How does a binder grip a protein surface where greasy side chains lie right beside charged ones? That is the problem posed by this largely helical site on a recombinase domain-containing protein from Enterobacterales. Covering hydrophobic groups is generally favorable, but charges that lose their water need new partners.

Target sequence: MYGKLRNSKTAIFDEKVKPVFEELIEYGFGYSALANALNTKGIPTRWGQHWTIDSVRQTLKRLDLKTL

Starting nanobody: QVQLQESGGGLVQAGGSLRLSCAASGHSISDYDVGWFRQAPGKEREFVGAIGAVLGVTSYADSVKDRFTISRDNAKNTVYLEMNNLKPEDTAVYYCAAVPVGRGNRYLAEDYDYWGQGTQVTVSS

The predicted pose of the binder on its target:
Amino acid sequence: MYGKLRNSKTAIFDEKVKPVFEELIEYGFGYSALANALNTKGIPTRWGQHWTIDSVRQTLKRLDLKTL
Amino acid sequence: QVQLQESGGGLVQAGGSLRLSCAASGHSISDYDVGWFRQAPGKEREFVGAIGAVLGVTSYADSVKDRFTISRDNAKNTVYLEMNNLKPEDTAVYYCAAVPVGRGNRYLAEDYDYWGQGTQVTVSS
């Protein structure tokens, strides 16, 4: 039941970070640049860890977003 | 922890301009997504625009696009809303709000942790 009720902790996290991902993608950031920008700003993954290319890729997939 | 204070509201003729300020204290505004919202009497609070903390990219509601501009001055710890070509339907109390970047969706009022008390903008015809 998407769009009406967000019950998953992953879905809640994704909604909160989605604008940051969209912003960076629009500026032309790729996977590595996204990970670096998020880490520099101190934005953790949903597990409290640093971003890696793999965690960026997985998050983009969940958000249905693609880099340019 | 961050405290926000809006200023710069007032009465202005249609077609006129105003610049609102959102002065932050307690923490650096550069670590926050900052949004502007407005609420007219008897209506729900609506999104006006936001500025992102990472790249400073701005986004605007369609109703104000091309008329309003958001900027940030980190040296003054202040975010601005520059409003041009004002219309009577822009009359509202304007609020700035802040959320640590990545901790909330900058387009959703309910995701913001810190709010100013608001400044009244009244646009006469």

Numbering runs sequentially along each chain, without an antibody scheme. All structures and effects on binding here are computed, not measured.

The nanobody starts with CDR1 at target Lys41, CDR2 against target Glu23, Leu24, Tyr27 and Phe29, and CDR3 spanning target Glu15, Pro19 and Ile43. Each step mutates the template, meaning the best nanobody so far.

## Step 1: Arginine to aromatic

Binder Arg106 lies against target Pro19 and forms a salt bridge with target Glu23. What does Arg106→Tyr do?

Result: Predicted binding is weaker, and the template stays. The variant has no reliable placement, but losing the charge pair is a likely cause.

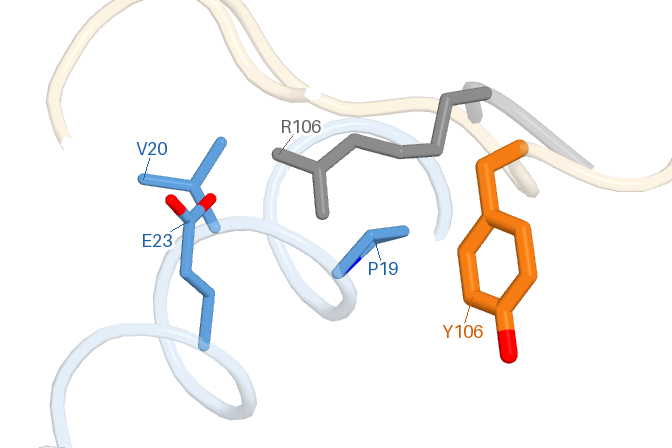
Arg106→Tyr is overlaid on the template's pose, with the old side chain gray, the new one orange, and target Pro19, Val20 and Glu23 blue. Only one of the repeated predictions is pictured each time, with dashes for its possible hydrogen bonds; the text counts only contacts that most of the models share.

## Step 2: A ring in CDR2

Binder Val57 rests against target Glu23. How does the larger ring of Val57→Tyr fare?

Result: Predicted binding is stronger, making this the template. Tyr57 makes a backbone hydrogen bond to target Glu23 and contacts target Glu23, Glu26 and Tyr27. Elsewhere, binder Arg103 now meets target Pro44. The broader coverage probably helps.

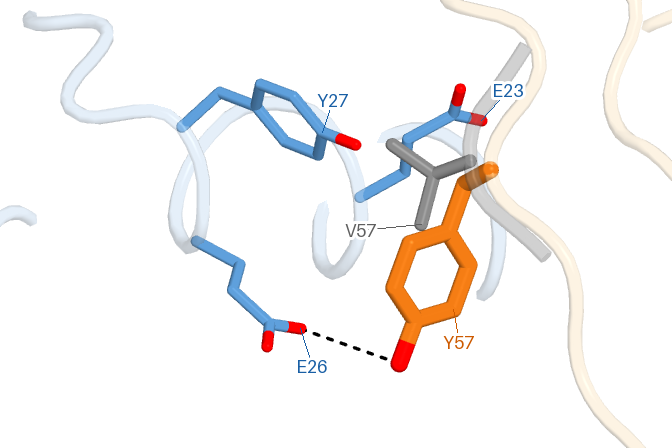
Val57→Tyr is shown with target Glu23, Glu26 and Tyr27.

## Step 3: The neighboring glycine

Binder Gly56 only grazes target Glu23. What happens when Gly56→Arg puts a positive charge near that acid?

Result: The mutation is dropped, with much weaker predicted binding and no dependable pose. Despite its complementary charge, arginine may be too bulky for this part of the loop.

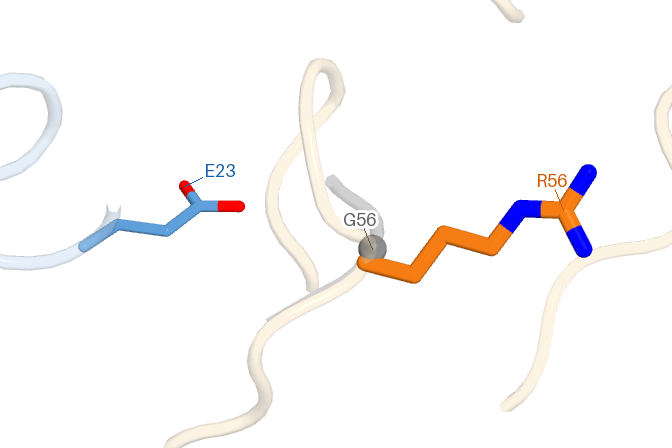
Gly56→Arg is shown beside target Glu23.

## Step 4: Across three loops

Binder Ser30 and Ala53 make backbone hydrogen bonds to target Lys41, while binder Arg103 touches target Pro44. What comes of Ser30→Arg + Ala53→Val + Arg103→Tyr?

Result: Binding is predicted to be far weaker, so none is kept. With the complex uncertain, the contacts cannot single out a cause.

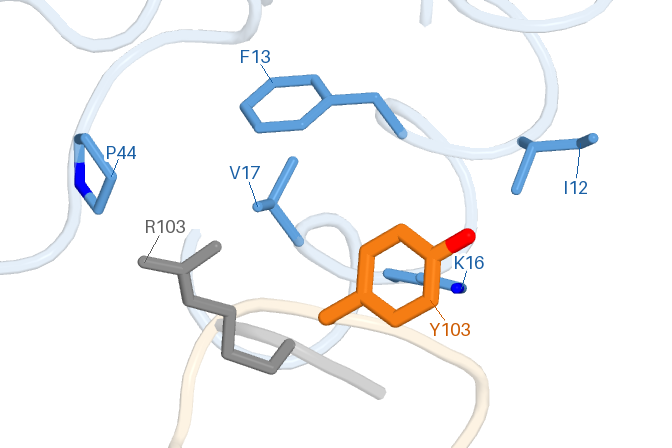
Arg103→Tyr is overlaid on the template's pose near target Phe13, Lys16, Val17 and Pro44.

## Step 5: Size and charge in CDR3

Binder Val101 contacts target Ile43, and binder Gly104 brushes target Lys16. How does the site respond to Val101→Ile + Gly104→Glu?

Result: Predicted binding weakens sharply, no clear pose emerges, and the template stands. Glycine permits backbone shapes that other residues resist, so replacing it may distort CDR3, though isoleucine could also crowd the interface.

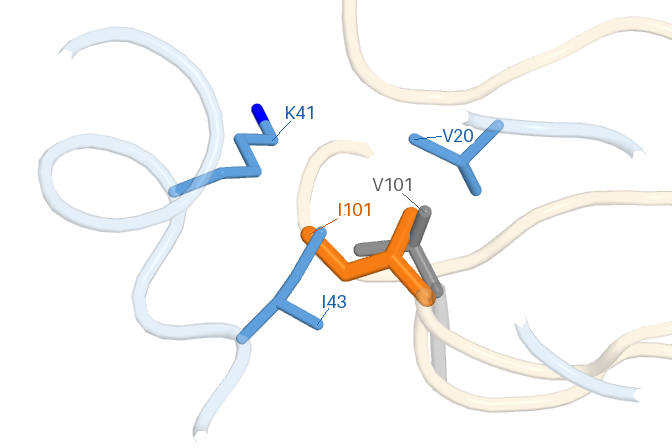
Val101→Ile is overlaid on the template's pose beside target Val20, Lys41 and Ile43.

## Step 6: Two smaller residues

Binder Tyr57 touches target Glu23, Glu26 and Tyr27, while binder Asp111 just reaches target Lys16. What follows from Tyr57→Val + Asp111→Gly?

Result: Both are discarded, as predicted binding is much weaker and the placement unreliable. Undoing step 2 plausibly contributes, but the glycine's share is unknown.

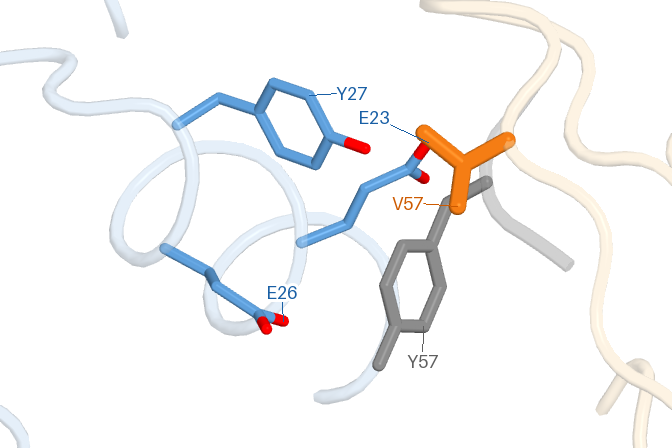
Tyr57→Val is shown with target Glu23, Glu26 and Tyr27.

## Step 7: At and away from the interface

Binder Val54 sits against target Leu24 and Lys41, whereas binder Asp113 has no consistent target contact. What is the effect of Val54→Ile + Asp113→Tyr?

Result: The pair gives stronger predicted binding and joins the template. Ile54 keeps the same partners, and Tyr113 still lacks a steady one. Isoleucine's extra carbon may fill the space between the target's leucine and the lysine's hydrocarbon stem, although an indirect effect of Tyr113 is possible.

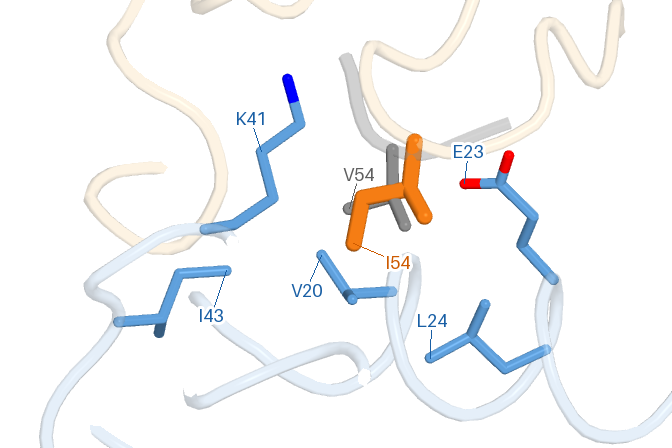
Val54→Ile is shown among target Val20, Leu24, Lys41 and Ile43.

## Step 8: Two tyrosines

Binder Ser30 has a backbone hydrogen bond to target Lys41. Binder Asn105 hydrogen-bonds to the backbone of target Glu15 and nestles against that residue and target Pro19. How does Ser30→Tyr + Asn105→Tyr fare?

Result: Predicted binding is far weaker, and the template is unchanged. The pose is uncertain, but a long aromatic side chain would probably struggle to reproduce asparagine's short reach to the backbone.

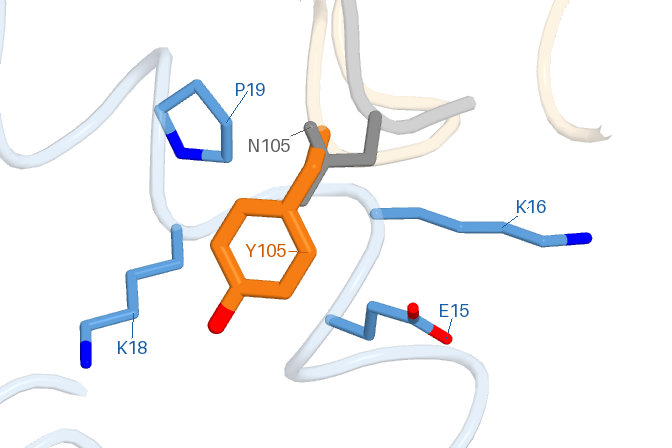
Asn105→Tyr is overlaid on the template's pose near target Glu15, Lys16, Lys18 and Pro19.

## Step 9: A lysine and two serines

Binder Ser30 bonds to target Lys41, binder Gly56 skims target Glu23, and binder Tyr57 contacts target Glu23 and Tyr27. What does Ser30→Lys + Gly56→Ser + Tyr57→Ser bring?

Result: Predicted binding strengthens, and all three carry forward. Lys30 retains the backbone hydrogen bond, and Ser56 remains a marginal contact. Ser57 gives up target Tyr27 but adds a side-chain hydrogen bond to target Glu23 alongside the backbone one. A hydroxyl suits a carboxylate, which may explain the gain, though no mutation is tested alone.

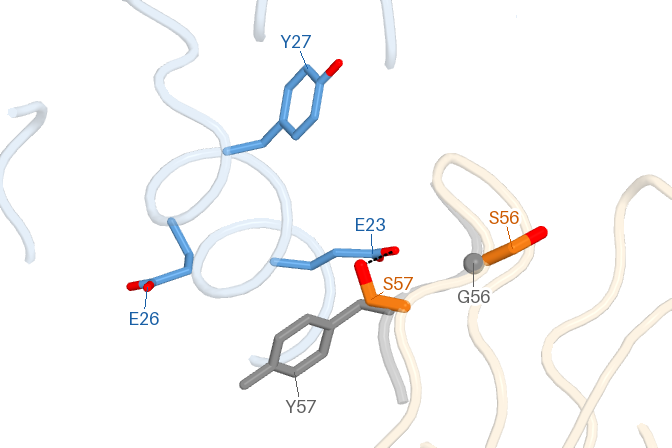
Gly56→Ser + Tyr57→Ser is shown with target Glu23, Glu26 and Tyr27.

## Step 10: A neutral chain

Binder Arg106 lies along target Pro19, hydrogen-bonds to its backbone and pairs with target Glu23. What happens with Arg106→Met?

Result: Arginine stays, since methionine gives much weaker predicted binding and no trustworthy pose. Together with step 1, this suggests that bulk alone is insufficient here and that the charged, hydrogen-bonding tip matters.

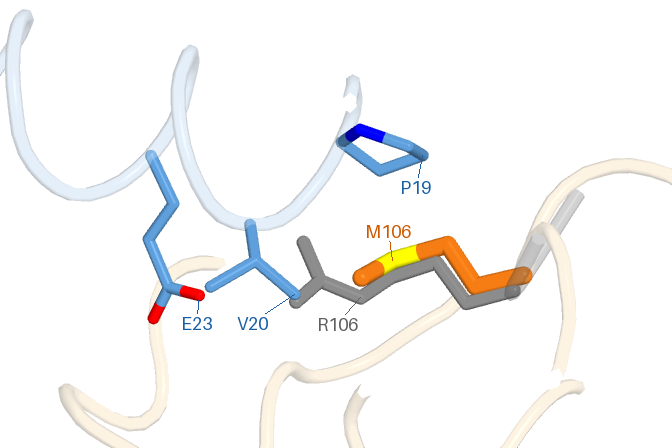
Arg106→Met is shown with target Pro19, Val20 and Glu23.

## Step 11: Proline and glycine

Binder Pro100 has no lasting target contact, and binder Gly104 lightly touches target Lys16. How does Pro100→Gly + Gly104→Tyr play out?

Result: Binding is predicted to be much weaker, and neither is retained. Contacts offer no explanation, as the placement is unclear. Replacing both a rigid residue and a flexible one may reshape CDR3.

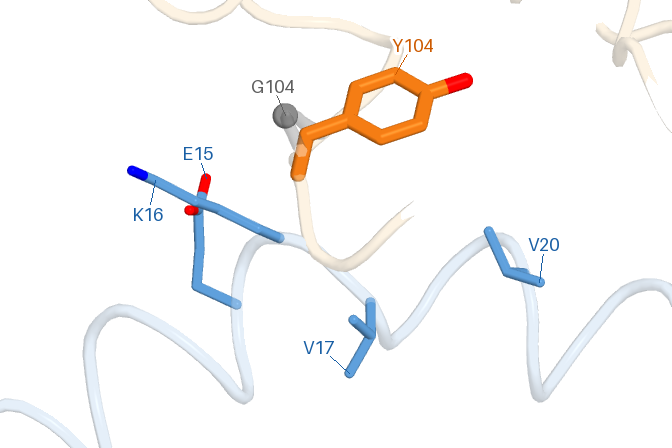
Gly104→Tyr is overlaid on the template's pose near target Glu15, Lys16, Val17 and Val20.

## Step 12: An amide and an isomer

Binder Ile54 meets target Leu24 and Lys41, while binder Leu108 leans on target Glu15. What does Ile54→Gln + Leu108→Ile do?

Result: The template holds, because this variant has far weaker predicted binding and no settled pose. A polar amide probably suits the target's leucine poorly, though the shifted branch at binder position 108 could also matter.

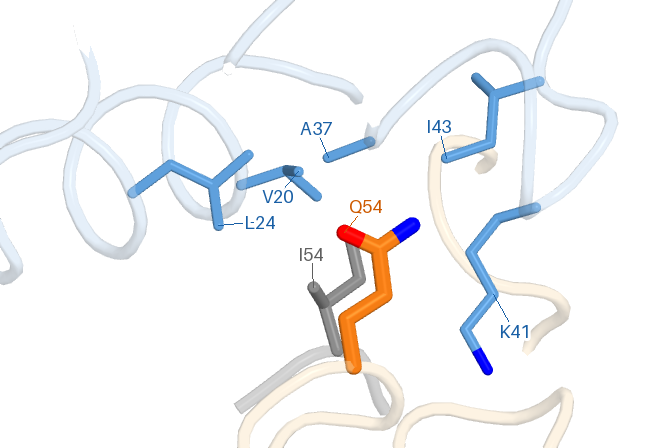
Ile54→Gln is overlaid on the template's pose among target Val20, Leu24, Lys41 and Ile43.

## Step 13: Larger side chains in CDR2

Binder Ala53 now only brushes target Lys41, and binder Ser57 hydrogen-bonds to target Glu23. What comes of Ala53→Leu + Ser57→Tyr?

Result: Predicted binding weakens greatly, the pose is doubtful, and both are set aside. Tyr57 helped in step 2, so it is not inherently unsuitable. The leucine, the lost serine bond or the changed neighbors may be responsible.

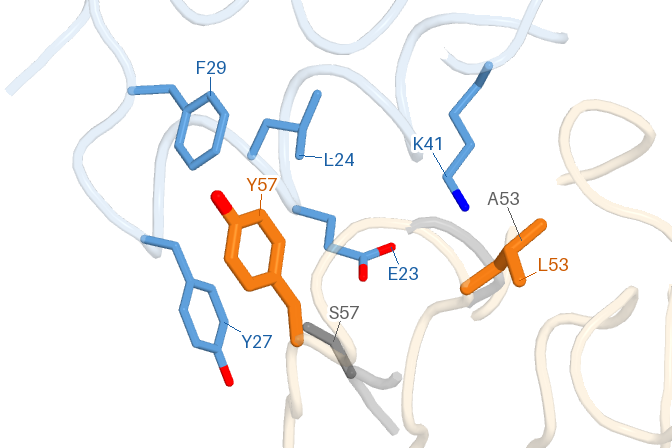
Ala53→Leu + Ser57→Tyr is shown with target Glu23, Leu24, Tyr27, Phe29 and Lys41.

## Step 14: CDR1 and CDR3 together

Binder Asp31 forms a salt bridge with target Lys41. Binder Gly102 grazes target Lys16, Val17, Val20 and Ile43, and binder Asn105 bonds to target Glu15's backbone. How does Asp31→Tyr + Gly102→Val + Asn105→Gly fare?

Result: Far weaker predicted binding, without a reliable pose, leaves the template in place. Removing the polar partners could be costly, as could fitting valine into glycine's space.

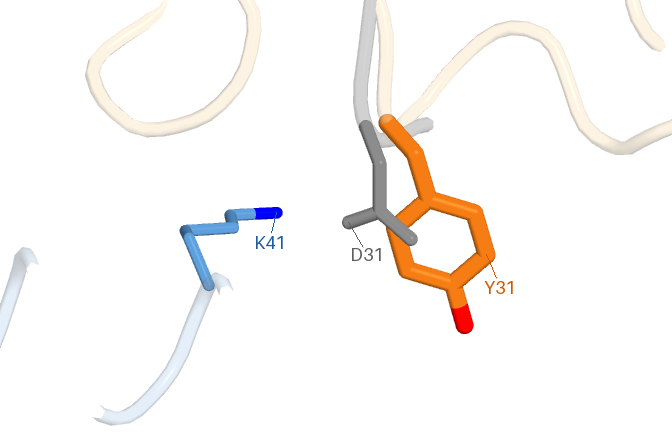
Asp31→Tyr is overlaid on the template's pose beside target Lys41.

## Step 15: Ring to chain

Binder Tyr107 rests on target Pro19. What is the effect of Tyr107→Met?

Result: Predicted binding is much weaker, so tyrosine remains. The new geometry is uncertain, but aromatic faces often pair well with proline rings, and flexible methionine probably cannot match that fit.

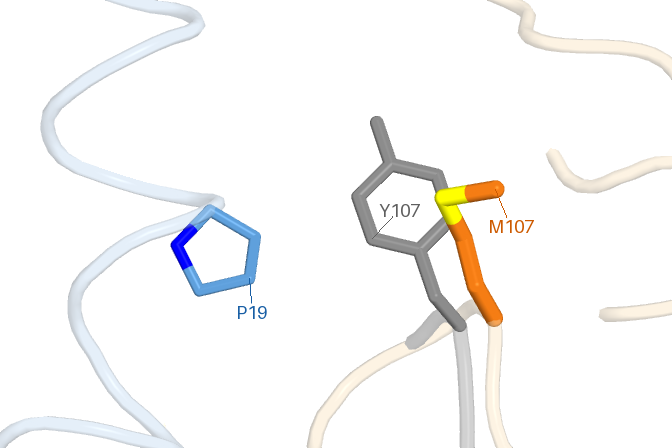
Tyr107→Met is shown beside target Pro19.

## Step 16: Polarity and a charge swap

Binder Ile54 and Val101 together cover target Leu24, Lys41 and Ile43, while binder Asp111 sits near the similarly charged target Glu15. What follows from Ile54→Thr + Val101→Gln + Asp111→Lys?

Result: The trio is rejected, with far weaker predicted binding and an unresolved placement. Any relief of charge repulsion may be outweighed by putting polar groups on a hydrophobic patch.

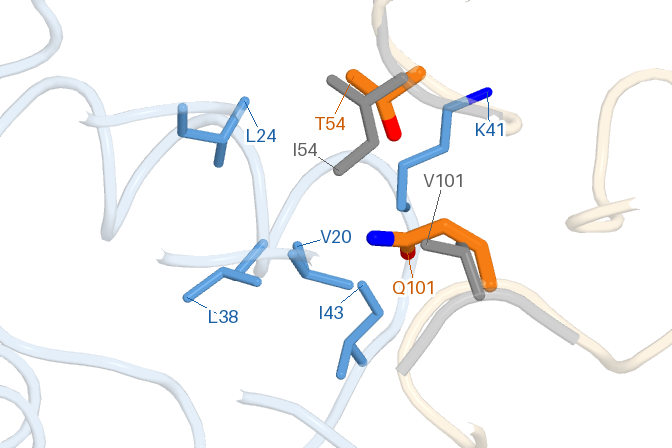
Ile54→Thr + Val101→Gln is overlaid on the template's pose among target Val20, Leu24, Lys41 and Ile43.

## Step 17: Amide to hydroxyl

Binder Asn105 touches target Glu15 and Pro19, hydrogen-bonding to the former's backbone. What does Asn105→Ser do?

Result: Predicted binding is much weaker, no convincing pose appears, and asparagine stays. Serine is polar too, but may be too short to make the same bond. Losing asparagine could therefore also have contributed in steps 8 and 14.

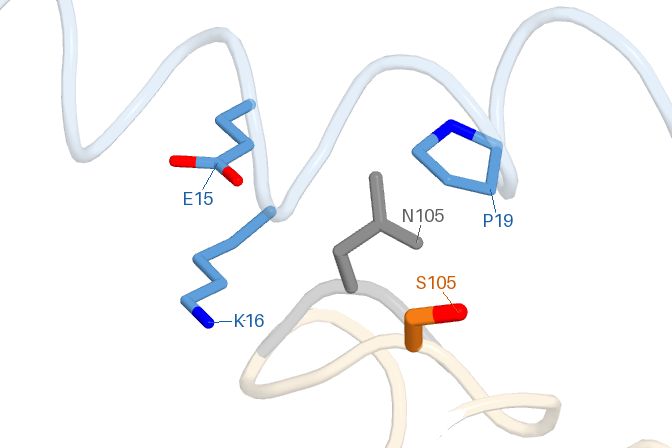
Asn105→Ser is shown with target Glu15, Lys16 and Pro19.

## What this target wants

The best design comes from step 9 and differs from the start by Ser30→Lys + Val54→Ile + Gly56→Ser + Val57→Ser + Asp113→Tyr. Its predicted binding is far stronger than the starting nanobody's, with moderate confidence in the modelled interface.

Final sequence: QVQLQESGGGLVQAGGSLRLSCAASGHSIKDYDVGWFRQAPGKEREFVGAIGAILSSTSYADSVKDRFTISRDNAKNTVYLEMNNLKPEDTAVYYCAAVPVGRGNRYLAEDYYYWGQGTQVTVSS

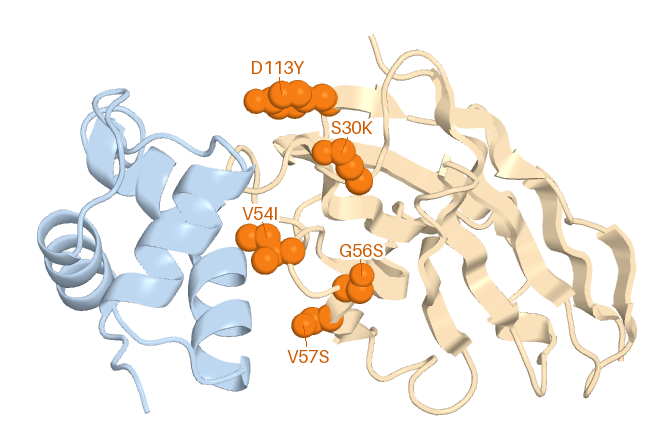
The final complex is shown with the target pale blue, the binder pale orange, and side chains that differ from the start as orange spheres.

The predictions most clearly favor three CDR3 residues, each tested alone: Asn105 for the backbone of target Glu15, Arg106 for target Glu23 and Pro19, and aromatic Tyr107 against that same proline. At binder position 57 they favor tyrosine over valine, with a hydrogen-bonding serine in the best combination.

Less directly, they favor branched hydrophobic residues at binder positions 54 and 101, covering target Leu24, Ile43 and Lys41, and an acid at binder position 31 to pair with that lysine. Binder Leu55 contacts target Glu23, Leu24, Tyr27 and Phe29, but is never varied.

The predictions argue against removing the binder's charge at 106, shortening its amide side chain at 105, swapping its ring at 107 for methionine, or putting arginine at 56. Combined mutations also caution against polar residues at 54 and 101, and against added bulk at Ala53, Gly102 or Gly104. The favored binder covers the greasy patch closely and gives the charges around it well-placed partners.